# Reading a Helical Minibinder Against a Rap1a/Tai Family Immunity Protein

The target is a Rap1a/Tai family immunity protein from Pseudomonas.

Target sequence: MKLTSVLFAAALVLMSNTALGNGNELIGQCQAAVKALDGSQANASAFGAGFCMGKVTGVMDMISIFSGRFEKDYRVCMPTPGIQYGQGVRIVAKFLADNPTSLHLQDTILIHMALRRAFPCE

Starting binder, the first parent sequence: DEEEDIKELIEVTEEKLKQAKEEVEELEEELDEVDEDDEEKIEKIENKIEILIGMIVYLEKRLSLAKAFLKIVQASQ

This is the structural model for those sequences.
Amino acid sequence: MKLTSVLFAAALVLMSNTALGNGNELIGQCQAAVKALDGSQANASAFGAGFCMGKVTGVMDMISIFSGRFEKDYRVCMPTPGIQYGQGVRIVAKFLADNPTSLHLQDTILIHMALRRAFPCE
Amino acid sequence: DEEEDIKELIEVTEEKLKQAKEEVEELEEELDEVDEDDEEKIEKIENKIEILIGMIVYLEKRLSLAKAFLKIVQASQ
Repeated sequence: MKLTSVLFAAALVLMSNTALGNGNELIGQCQAAVKALDGSQANASAFGAGFCMGKVTGVMDMISIFSGRFEKDYRVCMPTPGIQYGQGVRIVAKFLADNPTSLHLQDTILIHMALRRAFPCE
Repeated sequence: DEEEDIKELIEVTEEKLKQAKEEVEELEEELDEVDEDDEEKIEKIENKIEILIGMIVYLEKRLSLAKAFLKIVQASQ
């Protein structure tokens, strides 16, 4: 196999792992993450569990830092002194399981929707 | 301001990456000390490492995007 073909295949794999994943990928990743948080994870889902944890952590940090810049209807009002990242993962996993009609949406949008629904302002 | 908030996001993300990478190093050292016949303990440690690698991969992608966005904001100010 030519070197150019290997580099092209590697680029396609990297592009398929972009931040533009959807809920169909996210639901499995976050279900694995919940199992890991419960101490029962011991198999091939470990990378995906970590990927979900990273995504949820990332969105929660963006919410924390940029809270006042969101339009009012999209703001998330986290409890004081905040929630643990593991609680965020559990909230997201349940939201995805409960909303199969939304799984086509972008993964980070779904995480935000889950947290907004769990912690609305007012 | 927007520039300062993005810098804070970068710093928080870099700190999380540093901590995750240090934890991987600590787990790799622990793995070296485990009895080679204790398959259950080896699997548990390797599983923790794989979870951290998944987090690191995503956080590095987010860091790269945040840094690119910072440059855009700086150019617009």

Every structure and every verdict on binding below is computed; none has been tested in the laboratory.

## D1W and G54L

I'm planning to introduce D1W and G54L together. D1, in the loop that opens the binder, makes a backbone hydrogen bond to the target's R69. G54, on the binder's helix 2, only grazes the target's F47, G50 and F51. What happens to binding?

Result: Predicted binding decreases by a large margin, so the parent sequence stays as it is. The model finds no reliable placement for this variant, which leaves no new contacts to read. One possible reason is that leucine is much bulkier than glycine and crowds a close approach, but the pair can't be separated here.

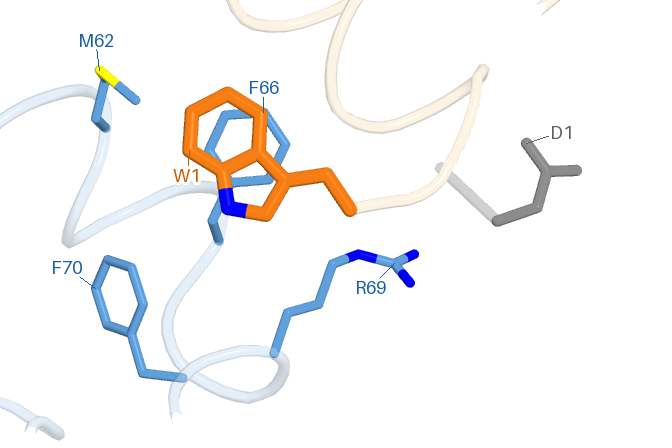
D1W laid onto the earlier design's pose, with the old side chain in gray, the new one in orange and the target's M62, F66, R69 and F70 in blue. Here and below, any dashes link polar atoms that lie close in one sampled model; the discussion ignores those that don't recur across predictions.

## L9I and K16R

Would L9I plus K16R strengthen how the binder grips the target? Both residues sit on helix 1. L9 packs against the target's M62, I65 and F66. K16 forms a salt bridge with the target's D61, hydrogen-bonds to its Y85, and also packs against T57 and Y85.

Result: No, the predicted grip weakens, and the parent sequence is kept. I9 touches the same three target residues as before. R16 keeps the salt bridge with D61 but loses T57 and Y85. Those lost contacts may explain the drop, since charge alone is preserved, though L9I could also contribute.

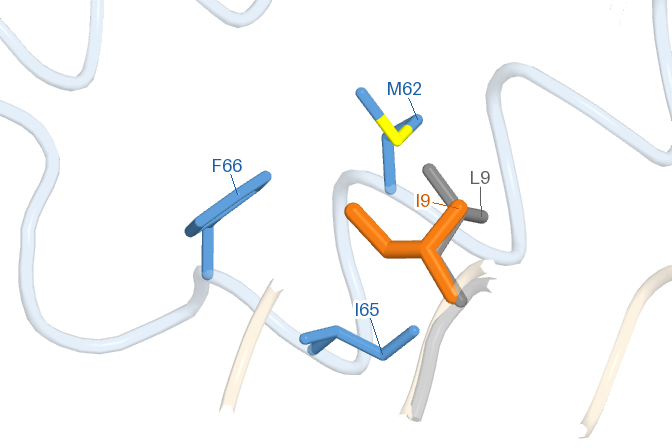
L9I, with the old binder laid onto the new pose, beside the target's M62, I65 and F66.

## E2K and K61W

Would it be possible for you to tell me how binding shifts, if at all, with the E2K and K61W variant? E2, near the start of helix 1, lightly touches the target's R69. K61, on helix 2, lightly touches the target's T18.

Result: It shifts sharply downward in the prediction, and neither mutation is carried forward. Again the model settles on no trustworthy pose, so the new contacts are unknown. E2K places a positive charge near the positive R69, and repulsion may be part of the problem. The share owed to K61W is unclear.

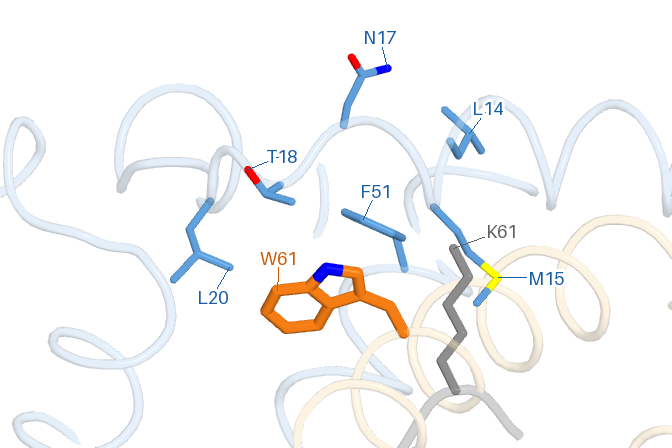
K61W near the target's L14, M15, N17, T18, L20 and F51.

## I51F

True or false: with I51F, the binder no longer binds the target as well as the parent sequence. I51 lies on helix 2 and packs against the target's A46 and M53.

Result: False; it is predicted to bind far better, and I51F joins the parent sequence. F51 now packs against the target's A36, A49, G50 and M53, giving up A46. Elsewhere, the binder's K61 gains L20 and its R62 gains M62, while E50 loses F47. The likely reason is size: a larger nonpolar side chain covers more of a surface made of small and nonpolar residues.

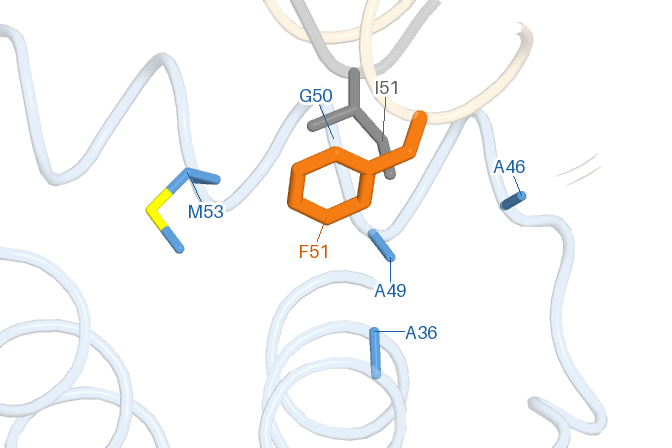
I51F against the target's A36, A46, A49, G50 and M53.

## L9Q and E50D

I'm planning to introduce L9Q and E50D into the new parent sequence. On helix 1, L9 now packs against the target's I65 and F66. On helix 2, E50 packs against the target's A46. What happens to binding?

Result: Predicted binding decreases by a large margin, and the parent sequence is unchanged. Q9 still meets I65 but loses F66, while D50 keeps its contact with A46. Glutamine's polar end probably suits this greasy patch less well than leucine does, although this step doesn't isolate L9Q.

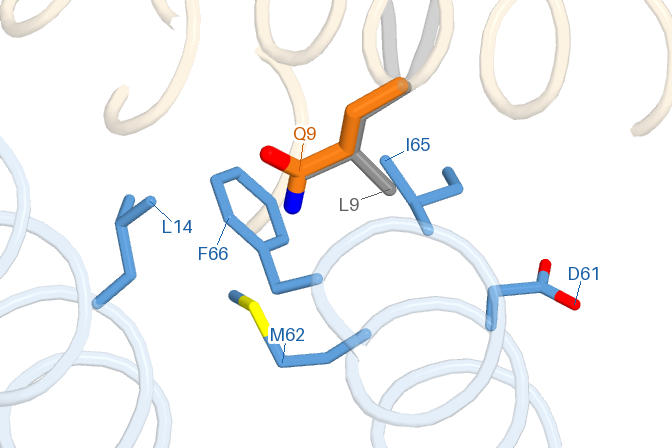
L9Q near the target's L14, D61, M62, I65 and F66.

## E2I and D5H

Would E2I with D5H strengthen how the binder grips the target? Both positions are on helix 1, and both acids form salt bridges with the target's R69. E2 also packs against R69, and D5 against I65 and F66.

Result: No, the grip is predicted to weaken, and the parent sequence remains. I2 packs against F66 instead. H5 keeps I65 and F66, and adds packing and a hydrogen bond to R69. The binder's D1 loses its backbone hydrogen bond to R69, and R62 loses M62. A plausible cause is that both salt bridges to R69 vanish at once.

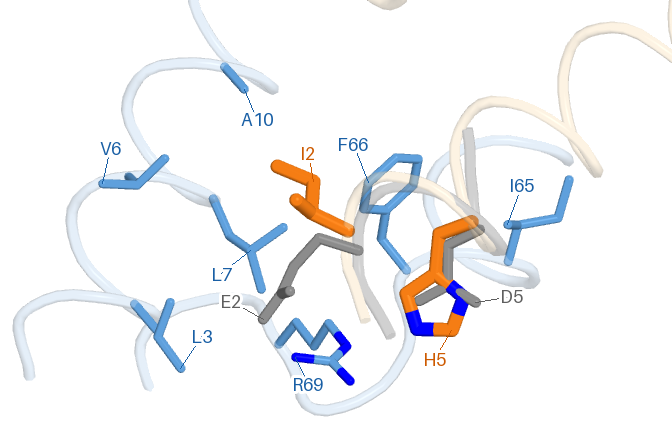
D5H and E2I near the target's L3, V6, L7, A10, I65, F66 and R69.

## E2L and L65Q

Would it be possible for you to tell me how binding shifts, if at all, with E2L and L65Q? E2 still packs against the target's R69 and forms a salt bridge with it. L65, on helix 2, packs against the target's T18.

Result: It shifts upward in the prediction, and both mutations enter the parent sequence. L2 packs against L7, F66 and R69, and Q65 stays on T18. The binder's F69 gains L7, while R62 loses M62. Leucine's nonpolar side chain suits L7 and F66, which may outweigh the lost salt bridge while D5 still pairs with R69. L65Q may share the credit.

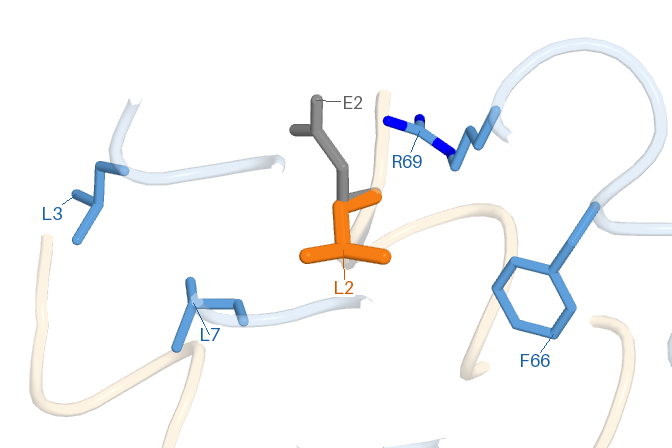
E2L beside the target's L3, L7, F66 and R69.

## E50Q and F69W

True or false: with E50Q and F69W, the binder no longer binds the target as well as the parent sequence. Both residues are on helix 2. E50 packs against the target's A46, and F69 against the target's L7 and A11.

Result: False; it is predicted to bind about as well, so the parent sequence stands. Q50 keeps A46, W69 holds no lasting contact with the target, and the binder's L9 gains M62. Perhaps F69's contacts were worth little to begin with.

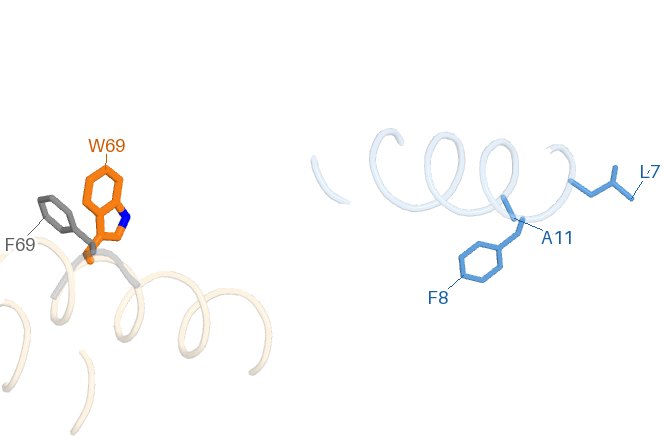
F69W, from the pair with E50Q, near the target's L7, F8 and A11.

## F69W

I'm planning to introduce F69W alone. As before, F69 packs against the target's L7 and A11 from helix 2. What happens to binding?

Result: Predicted binding stays roughly put, and the mutation isn't adopted. W69 again finds no stable partner on the target. The binder's L2 also loses L7, and K61 loses L20. The contacts alone don't explain why these losses cost so little.

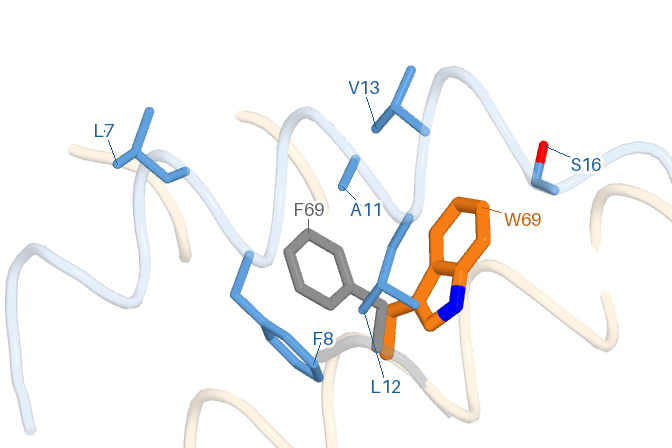
F69W on its own, near the target's L7, F8, A11, L12, V13 and S16.

## E50Q

Would E50Q alone strengthen how the binder grips the target? E50, on helix 2, packs against the target's A46.

Result: No, predicted binding stays roughly where it was, and the parent sequence keeps E50. Q50 still packs against A46, though the binder's L2 loses L7 and F69 loses both L7 and A11. Glutamine is close to glutamate in size, and uncharged A46 probably has little use for the negative charge.

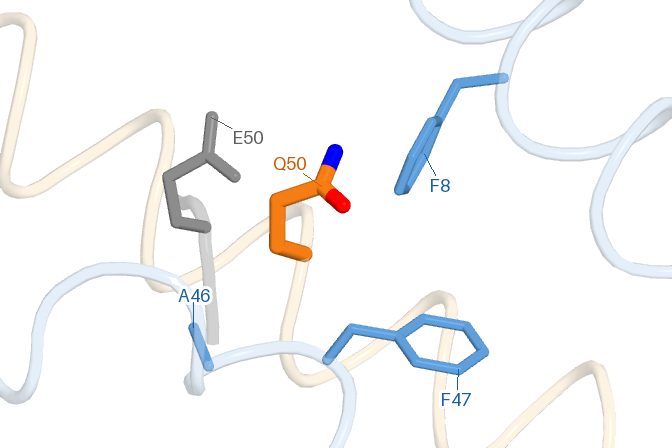
E50Q near the target's F8, A46 and F47.

## L59V and R62K

Would it be possible for you to tell me how binding shifts, if at all, with L59V and R62K? On helix 2, L59 just brushes the target's G54, and R62 has faint contacts with M15 and T18.

Result: It shifts strongly downward in the prediction, and neither mutation is kept. V59 still brushes G54, while K62 has no lasting target contact. The binder's L9 gains M62, K16 loses T57, and F69 loses A11. These modest changes don't account for so large a fall.

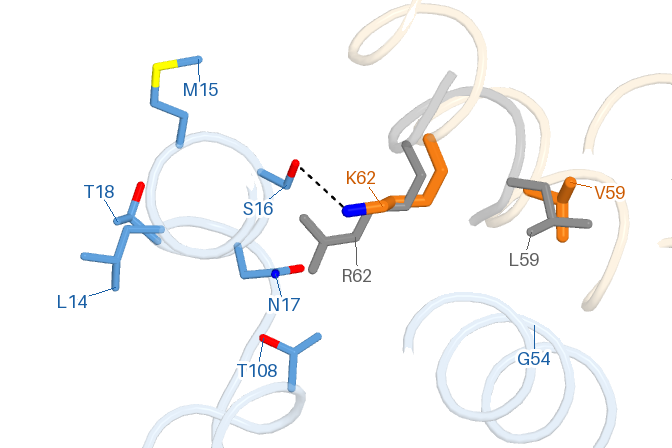
R62K and L59V near the target's L14, M15, S16, N17, T18, G54 and T108.

## E50N and I72F

True or false: with E50N and I72F, the binder no longer binds the target as well as the parent sequence. On helix 2, E50 packs against the target's A46, and I72, near the binder's end, makes slight contact with L7.

Result: False; it is predicted to bind about as well, and the parent sequence is retained. N50 only skims A46 and F47, while F72 packs against L7. The binder's F69 loses L7 and K61 loses L20. The larger ring at position 72 may simply replace F69 on L7, for little net change.

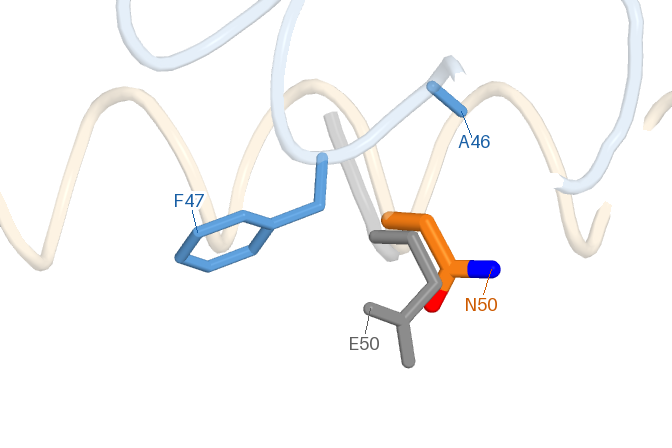
E50N near the target's A46 and F47.

## I6K

I'm planning to introduce I6K. I6, on helix 1, packs against the target's F66. What happens to binding?

Result: Predicted binding decreases, and I6 stays. K6 still packs against F66, but the binder's L2 loses L7 and F66, and K61 loses L20. Lysine's charge is probably a poorer match than isoleucine for nonpolar F66.

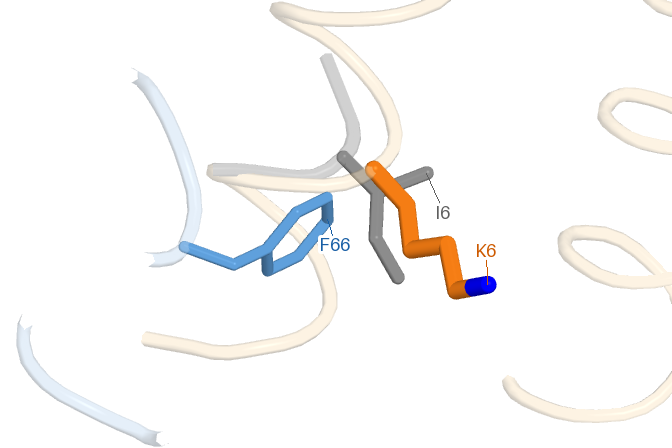
I6K against the target's F66.

## V57A and R62L

Would V57A together with R62L strengthen how the binder grips the target? Both are on helix 2. V57 packs against the target's F47, and R62 lightly touches M15 and T18.

Result: Yes, predicted binding strengthens, and both mutations join the parent sequence. A57 packs against F47 and F51, and L62 against G58 and M62. Elsewhere in the binder, L2 gains A10 but loses F66, L9 gains M62, M55 gains G54, and F69 loses L7 and A11. Nonpolar leucine likely suits M62, but the two mutations can't be credited separately.

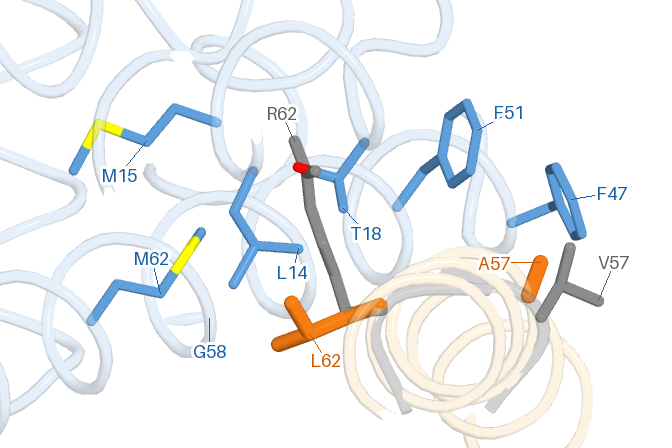
R62L and V57A near the target's L14, M15, T18, F47, F51, G58 and M62.

## K16Y and Q65H

Would it be possible for you to tell me how binding shifts, if at all, with K16Y and Q65H? On helix 1, K16 has its salt bridge to the target's D61, its hydrogen bond to Y85, and packing against T57 and Y85. On helix 2, Q65 packs against N17 and T18.

Result: It shifts far downward in the prediction, and the parent sequence is unchanged. No dependable pose emerges, so the new contacts can't be described. Tyrosine lacks lysine's positive charge and can't replace the salt bridge, a likely factor, though Q65H may matter too.

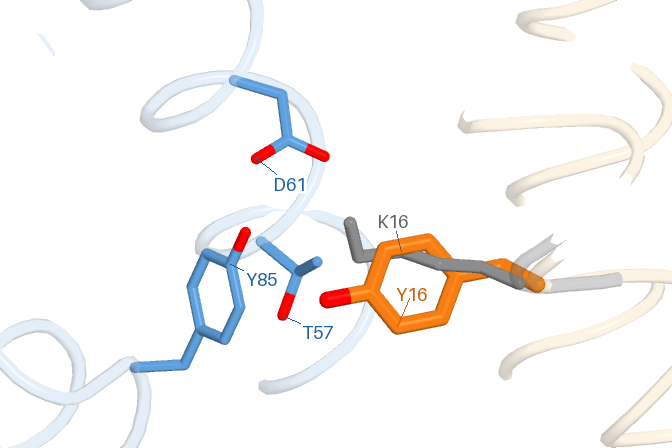
K16Y laid onto the earlier design's pose, near the target's T57, D61 and Y85.

## E50M and Y58Q

True or false: with E50M and Y58Q, the binder no longer binds the target as well as the parent sequence. On helix 2, E50 packs against the target's A46. Y58 hydrogen-bonds to T18 and packs against T18, L20, F51, G54, K55 and T108.

Result: True, it is predicted to bind less well, and both mutations are dropped. M50 packs against F47 instead of A46. Q58 keeps only F51, G54 and K55. The binder's L2 gains F66 but loses L7 and A10, and K61 loses L20. Glutamine is smaller than tyrosine and has no ring, which may explain the lost coverage at position 58.

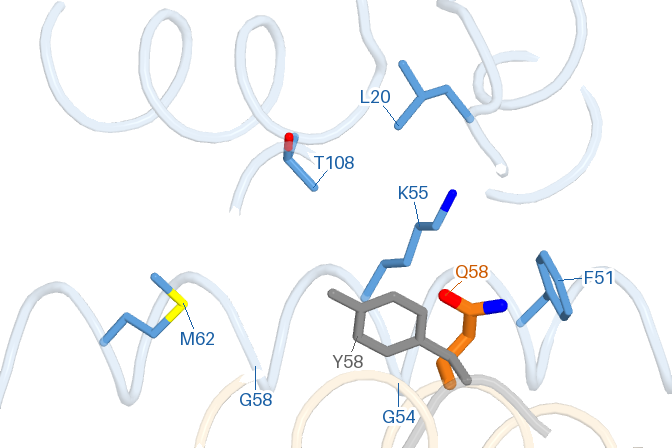
Y58Q near the target's L20, F51, G54, K55, G58, M62 and T108.

## The final design

The best design is the last parent sequence, carrying E2L, I51F, V57A, R62L and L65Q. It is predicted to bind far better than the starting binder.

Final binder sequence: DLEEDIKELIEVTEEKLKQAKEEVEELEEELDEVDEDDEEKIEKIENKIEFLIGMIAYLEKLLSQAKAFLKIVQASQ

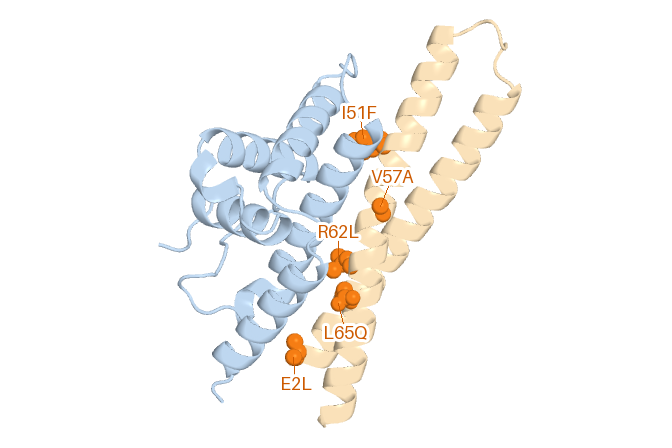
The whole final complex, with the target in pale blue, the binder in pale orange and the side chains that differ from the start as orange spheres.

## What this target wants from a binder

On helix 1, the predictions favor a nonpolar face against the target's I65, F66 and M62. I6 and L9 supply it; lysine at 6 costs binding on its own, and glutamine at 9 appears in a losing pair. Leucine at 2 can extend this face toward L7 and A10. Around it, charge matters: D5 pairs with R69, and K16 pairs with D61 while also reaching Y85. Both changes tried at K16 come in losing pairs, so lysine looks the safest choice.

On helix 2, the clearest lesson is F51, a large nonpolar side chain over A49, G50 and M53, favored when tested alone. Y58 appears valuable for its broad contacts, and leucine at 62 looks promising beside M62, though its gain is shared with V57A. Positions 50 and 69 are more forgiving: E50Q and F69W each leave the prediction about level.

What to avoid, as far as the predictions go, is charge or polarity against the nonpolar patch, positive charge near R69, and the loss of K16's positive charge beside D61. Bulk at G54 is a tentative caution, because it was only tried alongside D1W.